# Reading a Minibinder Interface on an SmtB-Homolog Repressor

The target is a transcriptional repressor, an SmtB homolog from Acholeplasmataceae; the sequence shown may be one domain of it. SmtB-type proteins are best known as metal-responsive regulators of gene expression.

Target sequence: MACKENCNCTLFHKDVIDKVENKMKDDKTYIEISELLKVMSDLTRIKMLEAISEDELCVCDLGHVLGITKSAVSHQLKTLKKYNLVSSNRIGKMVYYKLKNKAIIDLIHASYKELRG

The site combines helical residues (Val59 and Cys60, then Lys70 to Lys81), strand residues (Ser88, Arg90, Met94, Val95, Tyr97) and loop residues (Cys58, Gly92, Lys93). It is rich in positive charge, from Lys70, Lys78, Lys81, Arg90 and Lys93, with nonpolar and small polar patches between.

The binder is an 80-residue, helical minibinder.

Starting design: DNKFEKKLKKIFKEGKIIAKSLLKDMGVEISEEDFEFYMDYLYDYVFINFDDDDENLEEKIFKIIMELVQAIYDDYIASQ

Predicted complex (target, then binder):
């Protein structure tokens, strides 16, 4: 029988709760997702990920696009590299940075769609 | 990471001296501006991809600097 006055539930079914619990992941997984979202919650990092979504860019390019110093760019890239969101590509005398996986851009675009309805 | 950045700057100061000497010995003509430009990109690459506790960090950095020297040389020869 469902809980009543103590939990504000009028009725619930054990079968439904069991199904939900069986679908839930472990806490470690949700902690990892939470940490990823915290990394994503920075304005500069969101813009940086969008900037490299289509092409690989050097530090100078990113500085121009984002309106920040080379030092600021490299520090942000180090954070993104720590979370395996970007990779580097040395081509001859130059160094370029790109997304490691497109999934992160899908998250940004899904967020945009939600905000614009 | 101030400690790591200080370590990298010291290694790159030495690496630049060696790289310039090698390019001169190889007969490569490159402007100071271009050389500093490429070395700055390489510094950022190392800062982003390595940590203070990486094994053989200095050896790995010198190897990467020598790869840049080779790339500069190859481009110079191709342009002759």
């Amino acid at each position: 029988m469902a809980c009543k006055e103590n939990c504000n539930c009028t009725l619930f079914h054990k079968d439904v709760i069991d199904k939900v619990e069986n679908k839930m992941k472990d806490d470690k997984t949700y902690i990892e997702i939470s940490e990823l979202l915290k990394v994503m919650s920075d304005l500069t990092r969101i813009k940086m990920l969008e900037a490299i979504s289509e092409d690989e860019l050097c530090v100078c390019d990113l500085g121009h696009v984002l309106g920040i110093t080379k030092s600021a760019v490299s520090h942000q890239l180090k954070t993104l590299k720590k979370y395996n969101l970007v990779s580097s590509n040395r081509i001859g005398k130059m160094v370029y940075y790109k997304l490691k996986n497109k999934a992160i851009i899908d998250l940004i675009h899904a967020s945009y769609k939600e905000l614009r309805g | 990471d101030n400690k790591f950045e200080k370590k990298l700057k010291k290694i790159f100061k030495e690496g630049k001296i060696i790289a310039k000497s090698l390019l001169k010995d190889m007969g490569v003509e490159i402007s100071e501006e271009d050389f500093e430009f490429y070395m700055d990109y390489l510094y950022d690459y190392v800062f982003i991809n390595f940590d203070d506790d990486d094994e053989n960090l200095e050896e790995k950095i010198f190897k990467i600097i020598m790869e840049l020297v080779q790339a500069i040389y190859d481009d110079y020869i191709a342009s002759q």

Its second helix supplies most of the contacts. Tyr41, Tyr45, Phe47 and Ile48 pack against the target, while Asp40 and Asp44 form salt bridges with the target's Lys70. Helix 3 adds Ile64, Glu67, Leu68, Ala71, Ile72 and Asp75, facing the target's Arg90, Gly92 and Lys93.

Structures and outcomes alike are computed by a structural model; they are plausible but have not been tested by experiment. Each trial alters the current lead, which at first is the starting design.

## Tyr45→Lys

Does Tyr45→Lys, in helix 2, sacrifice binding strength? Yes, the model predicts a large sacrifice, and the current lead stands. Tyr45 packs on the target's Ser88, Arg90 and Val95. With Lys45 the model finds no placement it can trust, so no new contacts can be read. A likely reason is that lysine swaps an aromatic ring for a positive charge near Arg90.

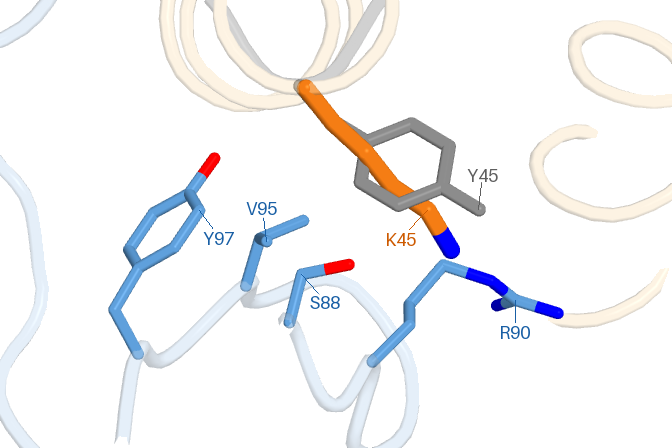
Close-up of Tyr45→Lys, with the old side chain gray, the new one orange and the target's Ser88, Arg90, Val95 and Tyr97 blue. These views use one predicted model apiece and draw its polar contacts as dashes; the text follows the consensus of the predictions, so the two can differ.

## Ile72→Val

Does Ile72→Val, in helix 3, confer improved recognition of the target? No; recognition is predicted to be essentially unaffected, and Ile72 stays in the lead. Ile72 packs on the target's Lys93, and so does Val72. Both side chains are nonpolar and similar in size, which probably explains the small effect.

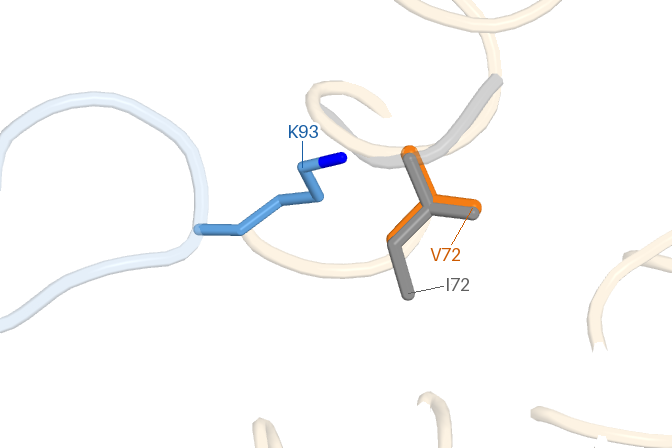
Close-up of Ile72→Val beside the target's Lys93.

## Phe47→Arg / Asn49→Tyr

Comment on whether Phe47→Arg / Asn49→Tyr, near the end of helix 2, favours or disfavours binding to the target. The pair is predicted to disfavour it strongly, so neither replacement is kept. Phe47 packs on the target's Ser74, His75 and Lys78, and its backbone hydrogen-bonds to Lys78; Asn49 hydrogen-bonds to Ser88. Neither new residue has a reliable modelled position. Arginine's charge may sit poorly near Lys78, but the two replacements come together and the blame cannot be divided.

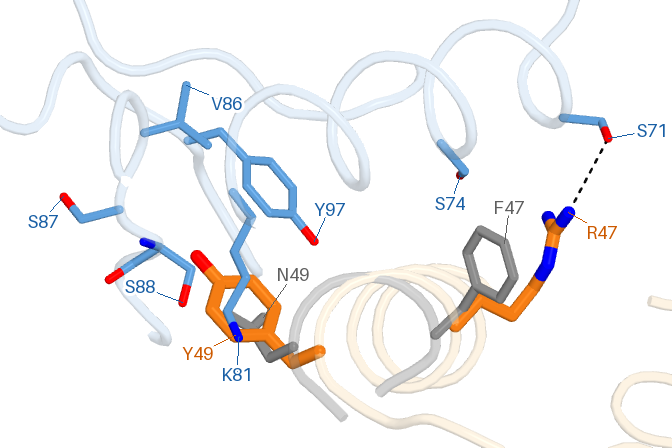
Close-up of Phe47→Arg / Asn49→Tyr with the target's Ser71, Ser74, Lys81, Val86, Ser87, Ser88 and Tyr97.

## Ile48→Val / Tyr73→Arg

Good or bad for binding: Ile48→Val in helix 2 with Tyr73→Arg in helix 3? Neither, by prediction; the pair performs about as well as the current lead, which is unchanged. Ile48 packs on the target's Ser74, Leu77, Lys78, Lys81 and Tyr97, and Val48 keeps all of these except Lys78. Residue 73 has no lasting target contact before or after. Elsewhere, Asp44 loses its packing on Val59. Valine's similar nonpolar character probably preserves most of what Ile48 does.

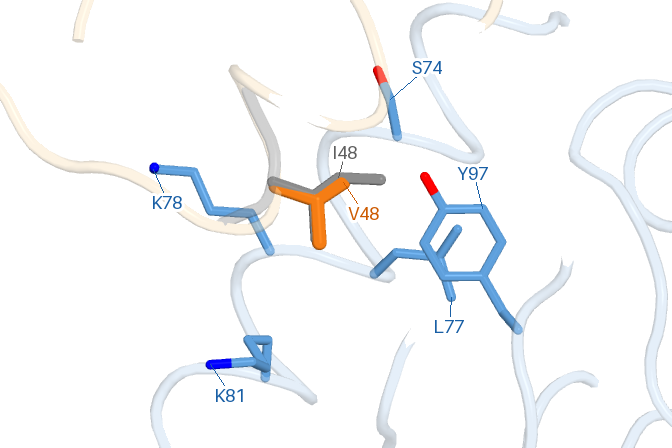
Close-up of Ile48→Val with the target's Ser74, Leu77, Lys78, Lys81 and Tyr97.

## Ile72→Arg

Is the Ile72→Arg variant predicted to bind the target more strongly? No, it appears to bind far more weakly, and Ile72 remains. Arg72 still packs on the target's Lys93, as Ile72 does, but it now brings a like charge close to that lysine. Repulsion is the probable cause. The binder's Glu5 also loses its hydrogen bond to His75, and Tyr38 loses its own to Lys93, while Asp44 exchanges packing on Ser74 for a hydrogen bond.

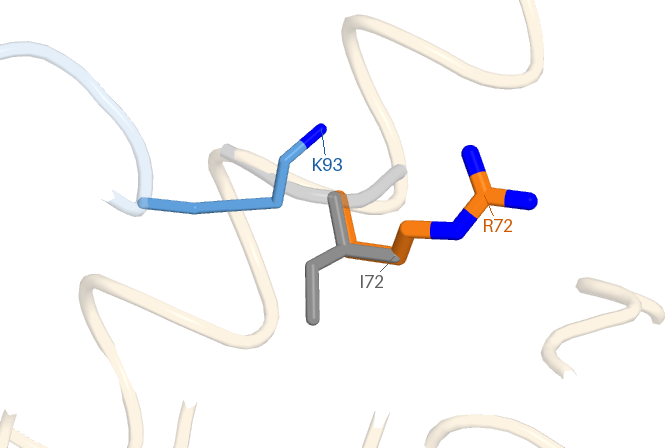
Close-up of Ile72→Arg beside the target's Lys93.

## Asp44→Ile

Does Asp44→Ile, in helix 2, sacrifice binding strength? No, strength is predicted to be preserved, though not raised, so the current lead keeps Asp44. Asp44 packs on the target's Val59 and Ser74 and forms a salt bridge with Lys70. Ile44 keeps the packing and gives up the salt bridge. Its larger nonpolar surface may compensate for the lost charge pairing.

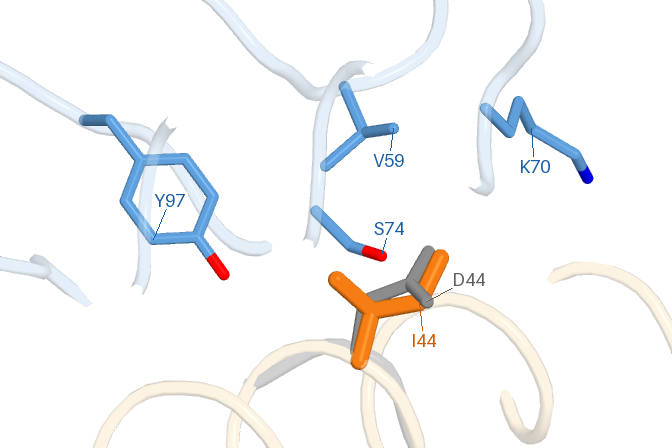
Close-up of Asp44→Ile with the target's Val59, Lys70, Ser74 and Tyr97.

## Phe47→Val

Does Phe47→Val confer improved recognition of the target? No, recognition is predicted to worsen, and Phe47 is retained. Phe47 packs on the target's Ser74, His75 and Lys78. Val47 loses that packing but keeps the hydrogen bond from its backbone to Lys78. Nearby, Ile48 no longer packs on Lys78, and Asp44 hydrogen-bonds to Ser74 instead of packing on it. Valine is probably too small to replace the phenyl ring's contacts.

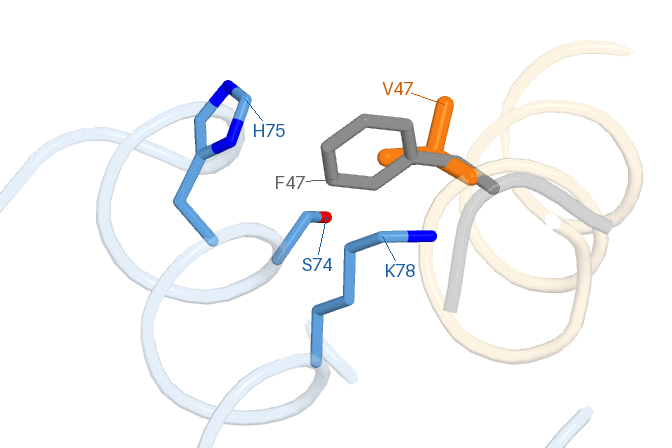
Close-up of Phe47→Val with the target's Ser74, His75 and Lys78.

## Asp44→Phe / Ile64→Met

Comment on whether Asp44→Phe in helix 2, with Ile64→Met in helix 3, favours or disfavours binding to the target. The pair is predicted to favour it, and both replacements enter the current lead. Asp44's salt bridge with Lys70 disappears, but Phe44 packs on that lysine as well as on the target's Val59, Ser71 and Ser74. Met64 packs on Arg90, just as Ile64 does, and the binder's Tyr41 gains packing on Val59. Phenylalanine's broad nonpolar surface may help, although the pair does not show which replacement matters more.

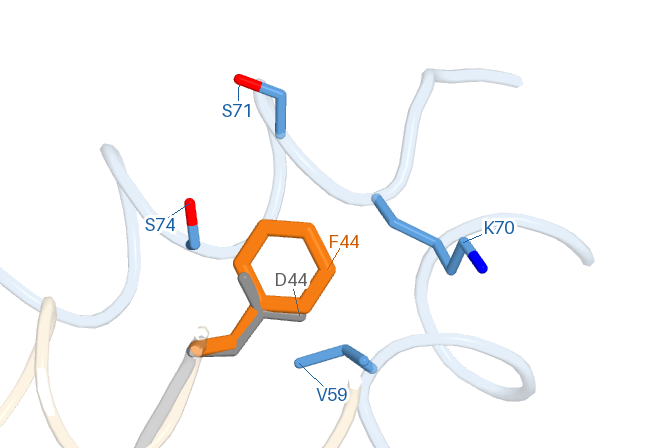
Close-up of Asp44→Phe with the target's Val59, Lys70, Ser71 and Ser74.

## Phe47→Gln / Ala71→Asp

Good or bad for binding: Phe47→Gln in helix 2 with Ala71→Asp in helix 3? Bad, by prediction, and the current lead is unchanged. Gln47 gains a hydrogen bond to the target's Ser74 and keeps the backbone bond to Lys78, but loses Phe47's packing on Ser74, His75 and Lys78. Asp71 still packs on Gly92, as Ala71 does. One new polar contact may not repay the lost aromatic packing, though a cost from Asp71 cannot be excluded.

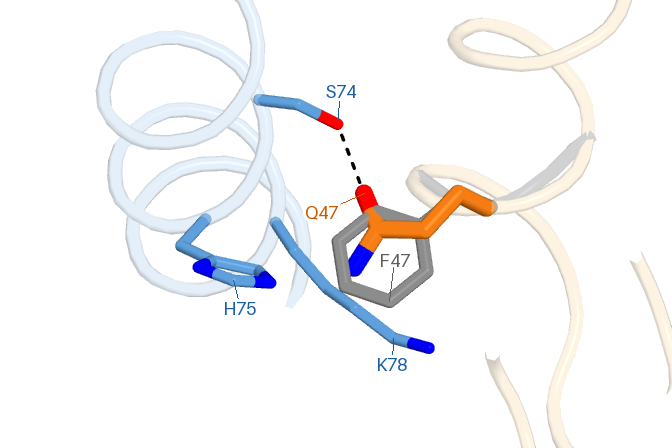
Close-up of Phe47→Gln with the target's Ser74, His75 and Lys78.

## Tyr45→Leu

Is the Tyr45→Leu variant predicted to bind the target more strongly? No, it appears to bind far more weakly, so Tyr45 stays. Leu45 keeps packing on the target's Val95 but loses Ser88 and Arg90. The surroundings shift too: Tyr41 gains a hydrogen bond to the backbone of Val95 but loses packing on Val59 and Cys60, Tyr38 loses its hydrogen bond to Lys93, and Asn49 packs on Lys81. Leucine, smaller and without a ring or hydroxyl, probably cannot fill tyrosine's role here.

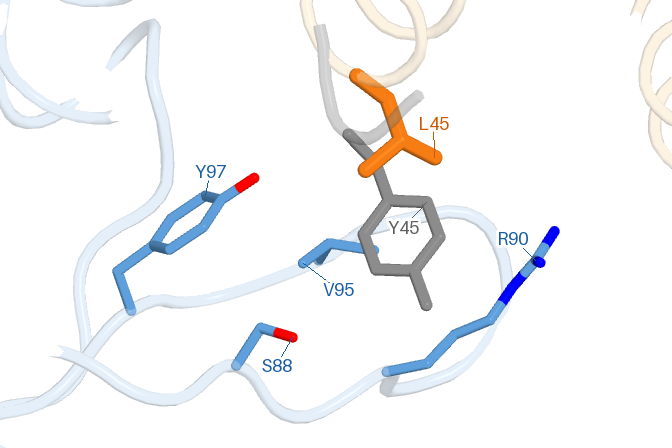
Close-up of Tyr45→Leu with the target's Ser88, Arg90, Val95 and Tyr97.

## Tyr41→Gln

Does Tyr41→Gln, in helix 2, sacrifice binding strength? No, strength is predicted to improve, and Gln41 joins the current lead. Tyr41 packs on the target's Cys58, Val59, Cys60, Met94 and Val95. Gln41 gives up all that packing, and its side chain hydrogen-bonds to the backbone of Val95. That polar contact may suit the position, but the contact list, being shorter, does not by itself explain the gain.

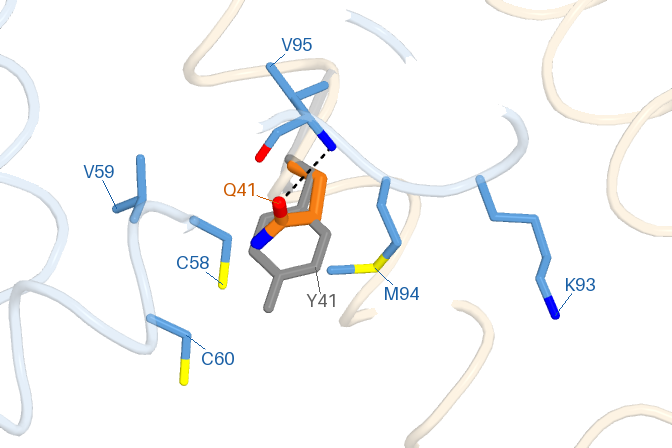
Close-up of Tyr41→Gln with the target's Cys58, Val59, Cys60, Lys93, Met94 and Val95.

## Tyr45→Asp / Phe47→Trp

Does Tyr45→Asp / Phe47→Trp, in helix 2, confer improved recognition of the target? No, recognition is predicted to worsen, and neither replacement is kept. Asp45 hydrogen-bonds to the target's Ser88 and Tyr97 and packs on Val95, but no longer packs on Arg90. Trp47 retains every contact listed for Phe47. The loss of tyrosine's aromatic surface is therefore a plausible cause, though the pair does not isolate it.

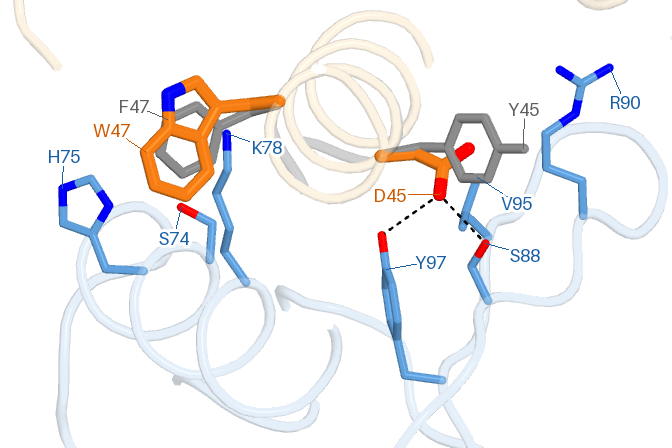
Close-up of Tyr45→Asp / Phe47→Trp with the target's Ser74, His75, Lys78, Ser88, Arg90, Val95 and Tyr97.

## Asp1→Ser / Tyr45→Leu

Comment on whether Asp1→Ser, in the loop at the start of the chain, with Tyr45→Leu favours or disfavours binding to the target. It is predicted to do neither, and the current lead is unchanged. Asp1 makes only marginal contact with the target's Lys78, and Ser1 makes none that lasts. Leu45 again keeps only Val95, but now Gln41 packs on Val95 and Met64 gains a backbone hydrogen bond to Arg90. These contacts may offset the loss of tyrosine, which would make the cost of Leu45 depend on its neighbours.

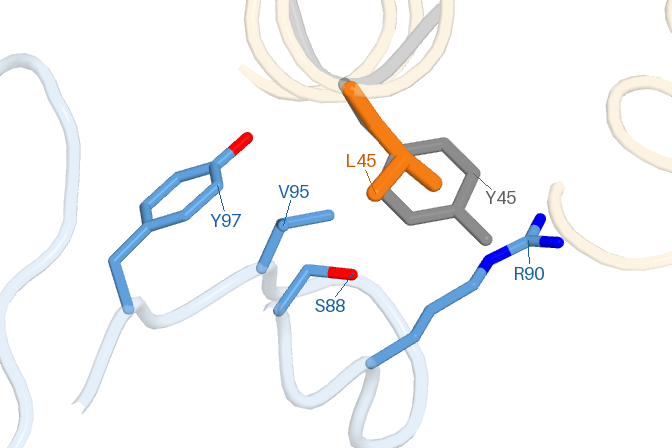
Close-up of Tyr45→Leu with the target's Ser88, Arg90, Val95 and Tyr97.

## Leu42→Tyr

Good or bad for binding: Leu42→Tyr, in helix 2? Neither good nor bad, by prediction, so Leu42 stays. Leu42 makes only slight contact with the target's Arg90. Tyr42 packs on Arg90, Lys93 and Val95, and its side chain hydrogen-bonds to the backbone of Gly92; Gln41 also packs on Met94. The contacts do not explain why these additions bring no predicted gain.

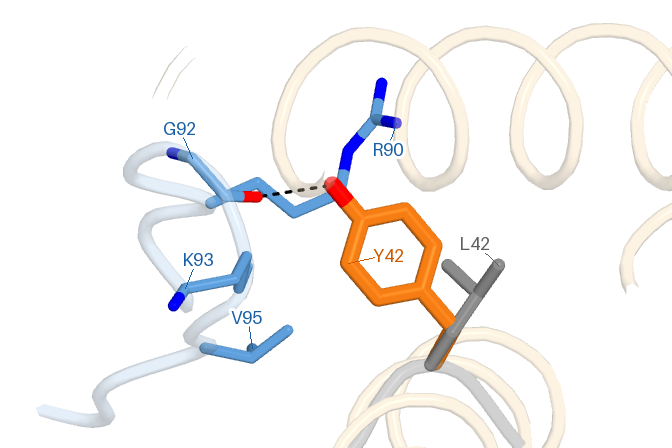
Close-up of Leu42→Tyr with the target's Arg90, Gly92, Lys93 and Val95.

## Phe37→Thr / Gln41→Ser

Is the Phe37→Thr / Gln41→Ser variant, changed twice in helix 2, predicted to bind the target more strongly? No, it appears comparable, and the current lead keeps Phe37 and Gln41. Phe37 packs on the target's Cys60 and Met94; Thr37 retains only Met94. Ser41 keeps the side-chain hydrogen bond to the backbone of Val95 and adds packing on Met94. Serine, also polar, probably preserves what matters about Gln41.

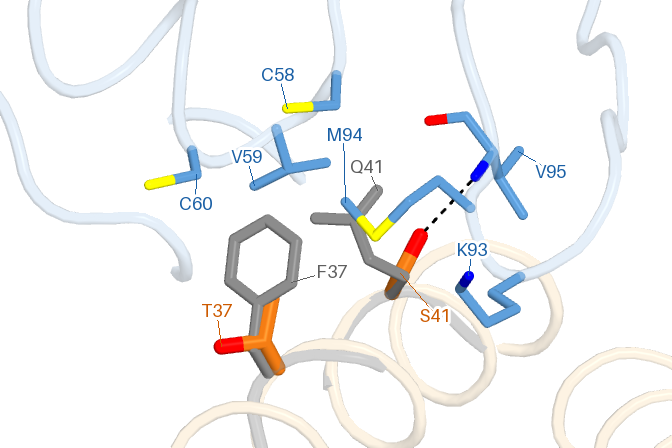
Close-up of Phe37→Thr / Gln41→Ser with the target's Cys58, Val59, Cys60, Lys93, Met94 and Val95.

## Asp1→His

Does Asp1→His, in the opening loop, sacrifice binding strength? No, strength is predicted to be preserved, with no gain to carry forward. Asp1 only grazes the target's Lys78, and His1 has no lasting target contact. A residue this far from the interface probably has little influence on it.

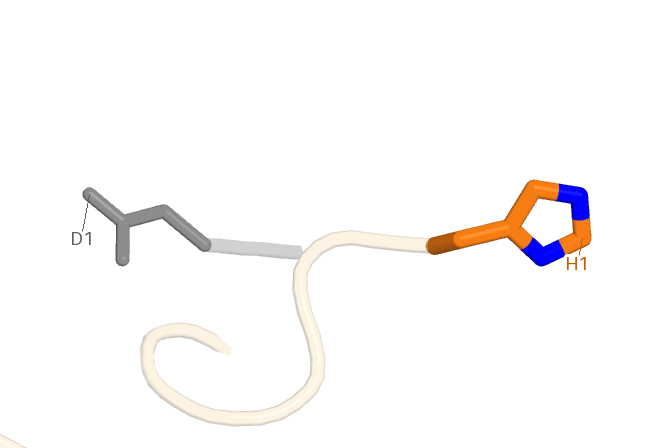
Close-up of Asp1→His, with the old binder laid onto the new pose and no target residue near enough to be drawn.

## The best design and what this target wants

The best design is the current lead after the last trial. It carries Tyr41→Gln, Asp44→Phe and Ile64→Met, and is predicted to bind far more strongly than the starting design.

Best design: DNKFEKKLKKIFKEGKIIAKSLLKDMGVEISEEDFEFYMDQLYFYVFINFDDDDENLEEKIFKMIMELVQAIYDDYIASQ

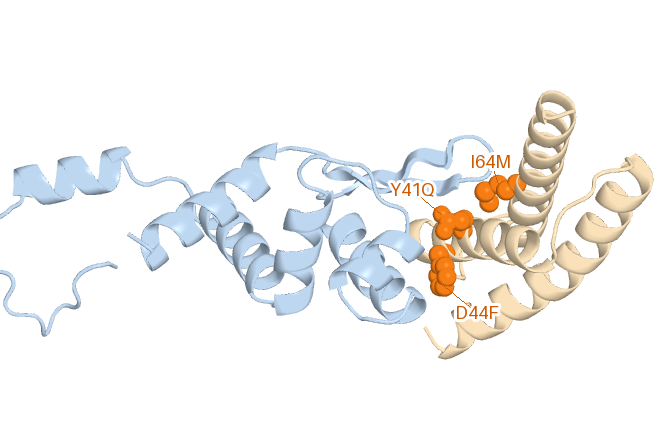
The whole final complex, with the target pale blue, the binder pale orange and the side chains that differ from the start shown as orange spheres.

The predictions favor a binder whose second helix carries the interface. Position 47 wants a large aromatic side chain against the target's Ser74, His75 and Lys78: valine alone weakens binding, and the pairs containing arginine or glutamine also do worse. Tryptophan keeps the contacts, but was tried only beside Asp45.

Position 45 is best served by tyrosine, packed on Ser88, Arg90 and Val95. Lysine is to be avoided. Leucine is costly beside Tyr41 yet tolerated beside Gln41, in a variant that also changes residue 1.

Position 44 accepts nonpolar side chains near Val59 and Ser74. Isoleucine matches aspartate, and phenylalanine belongs to a pair that improves the prediction, with its share of the credit unsettled. Position 41 favors glutamine over tyrosine, with a side-chain hydrogen bond to the backbone of Val95; serine keeps that bond and holds its own alongside Thr37.

On helix 3, position 72 wants an aliphatic residue against Lys93, and arginine there is strongly disfavoured. More broadly, added positive charge is risky beside the target's lysines and arginine. The acidic residues Asp40, Asp51, Glu67 and Asp75 form salt bridges with Lys70, Lys78, Arg90 and Lys93, so keeping them is sensible, though no trial tests them.

Finally, more contacts do not guarantee a better prediction: Tyr42 adds several without benefit, while Gln41 improves the design with fewer.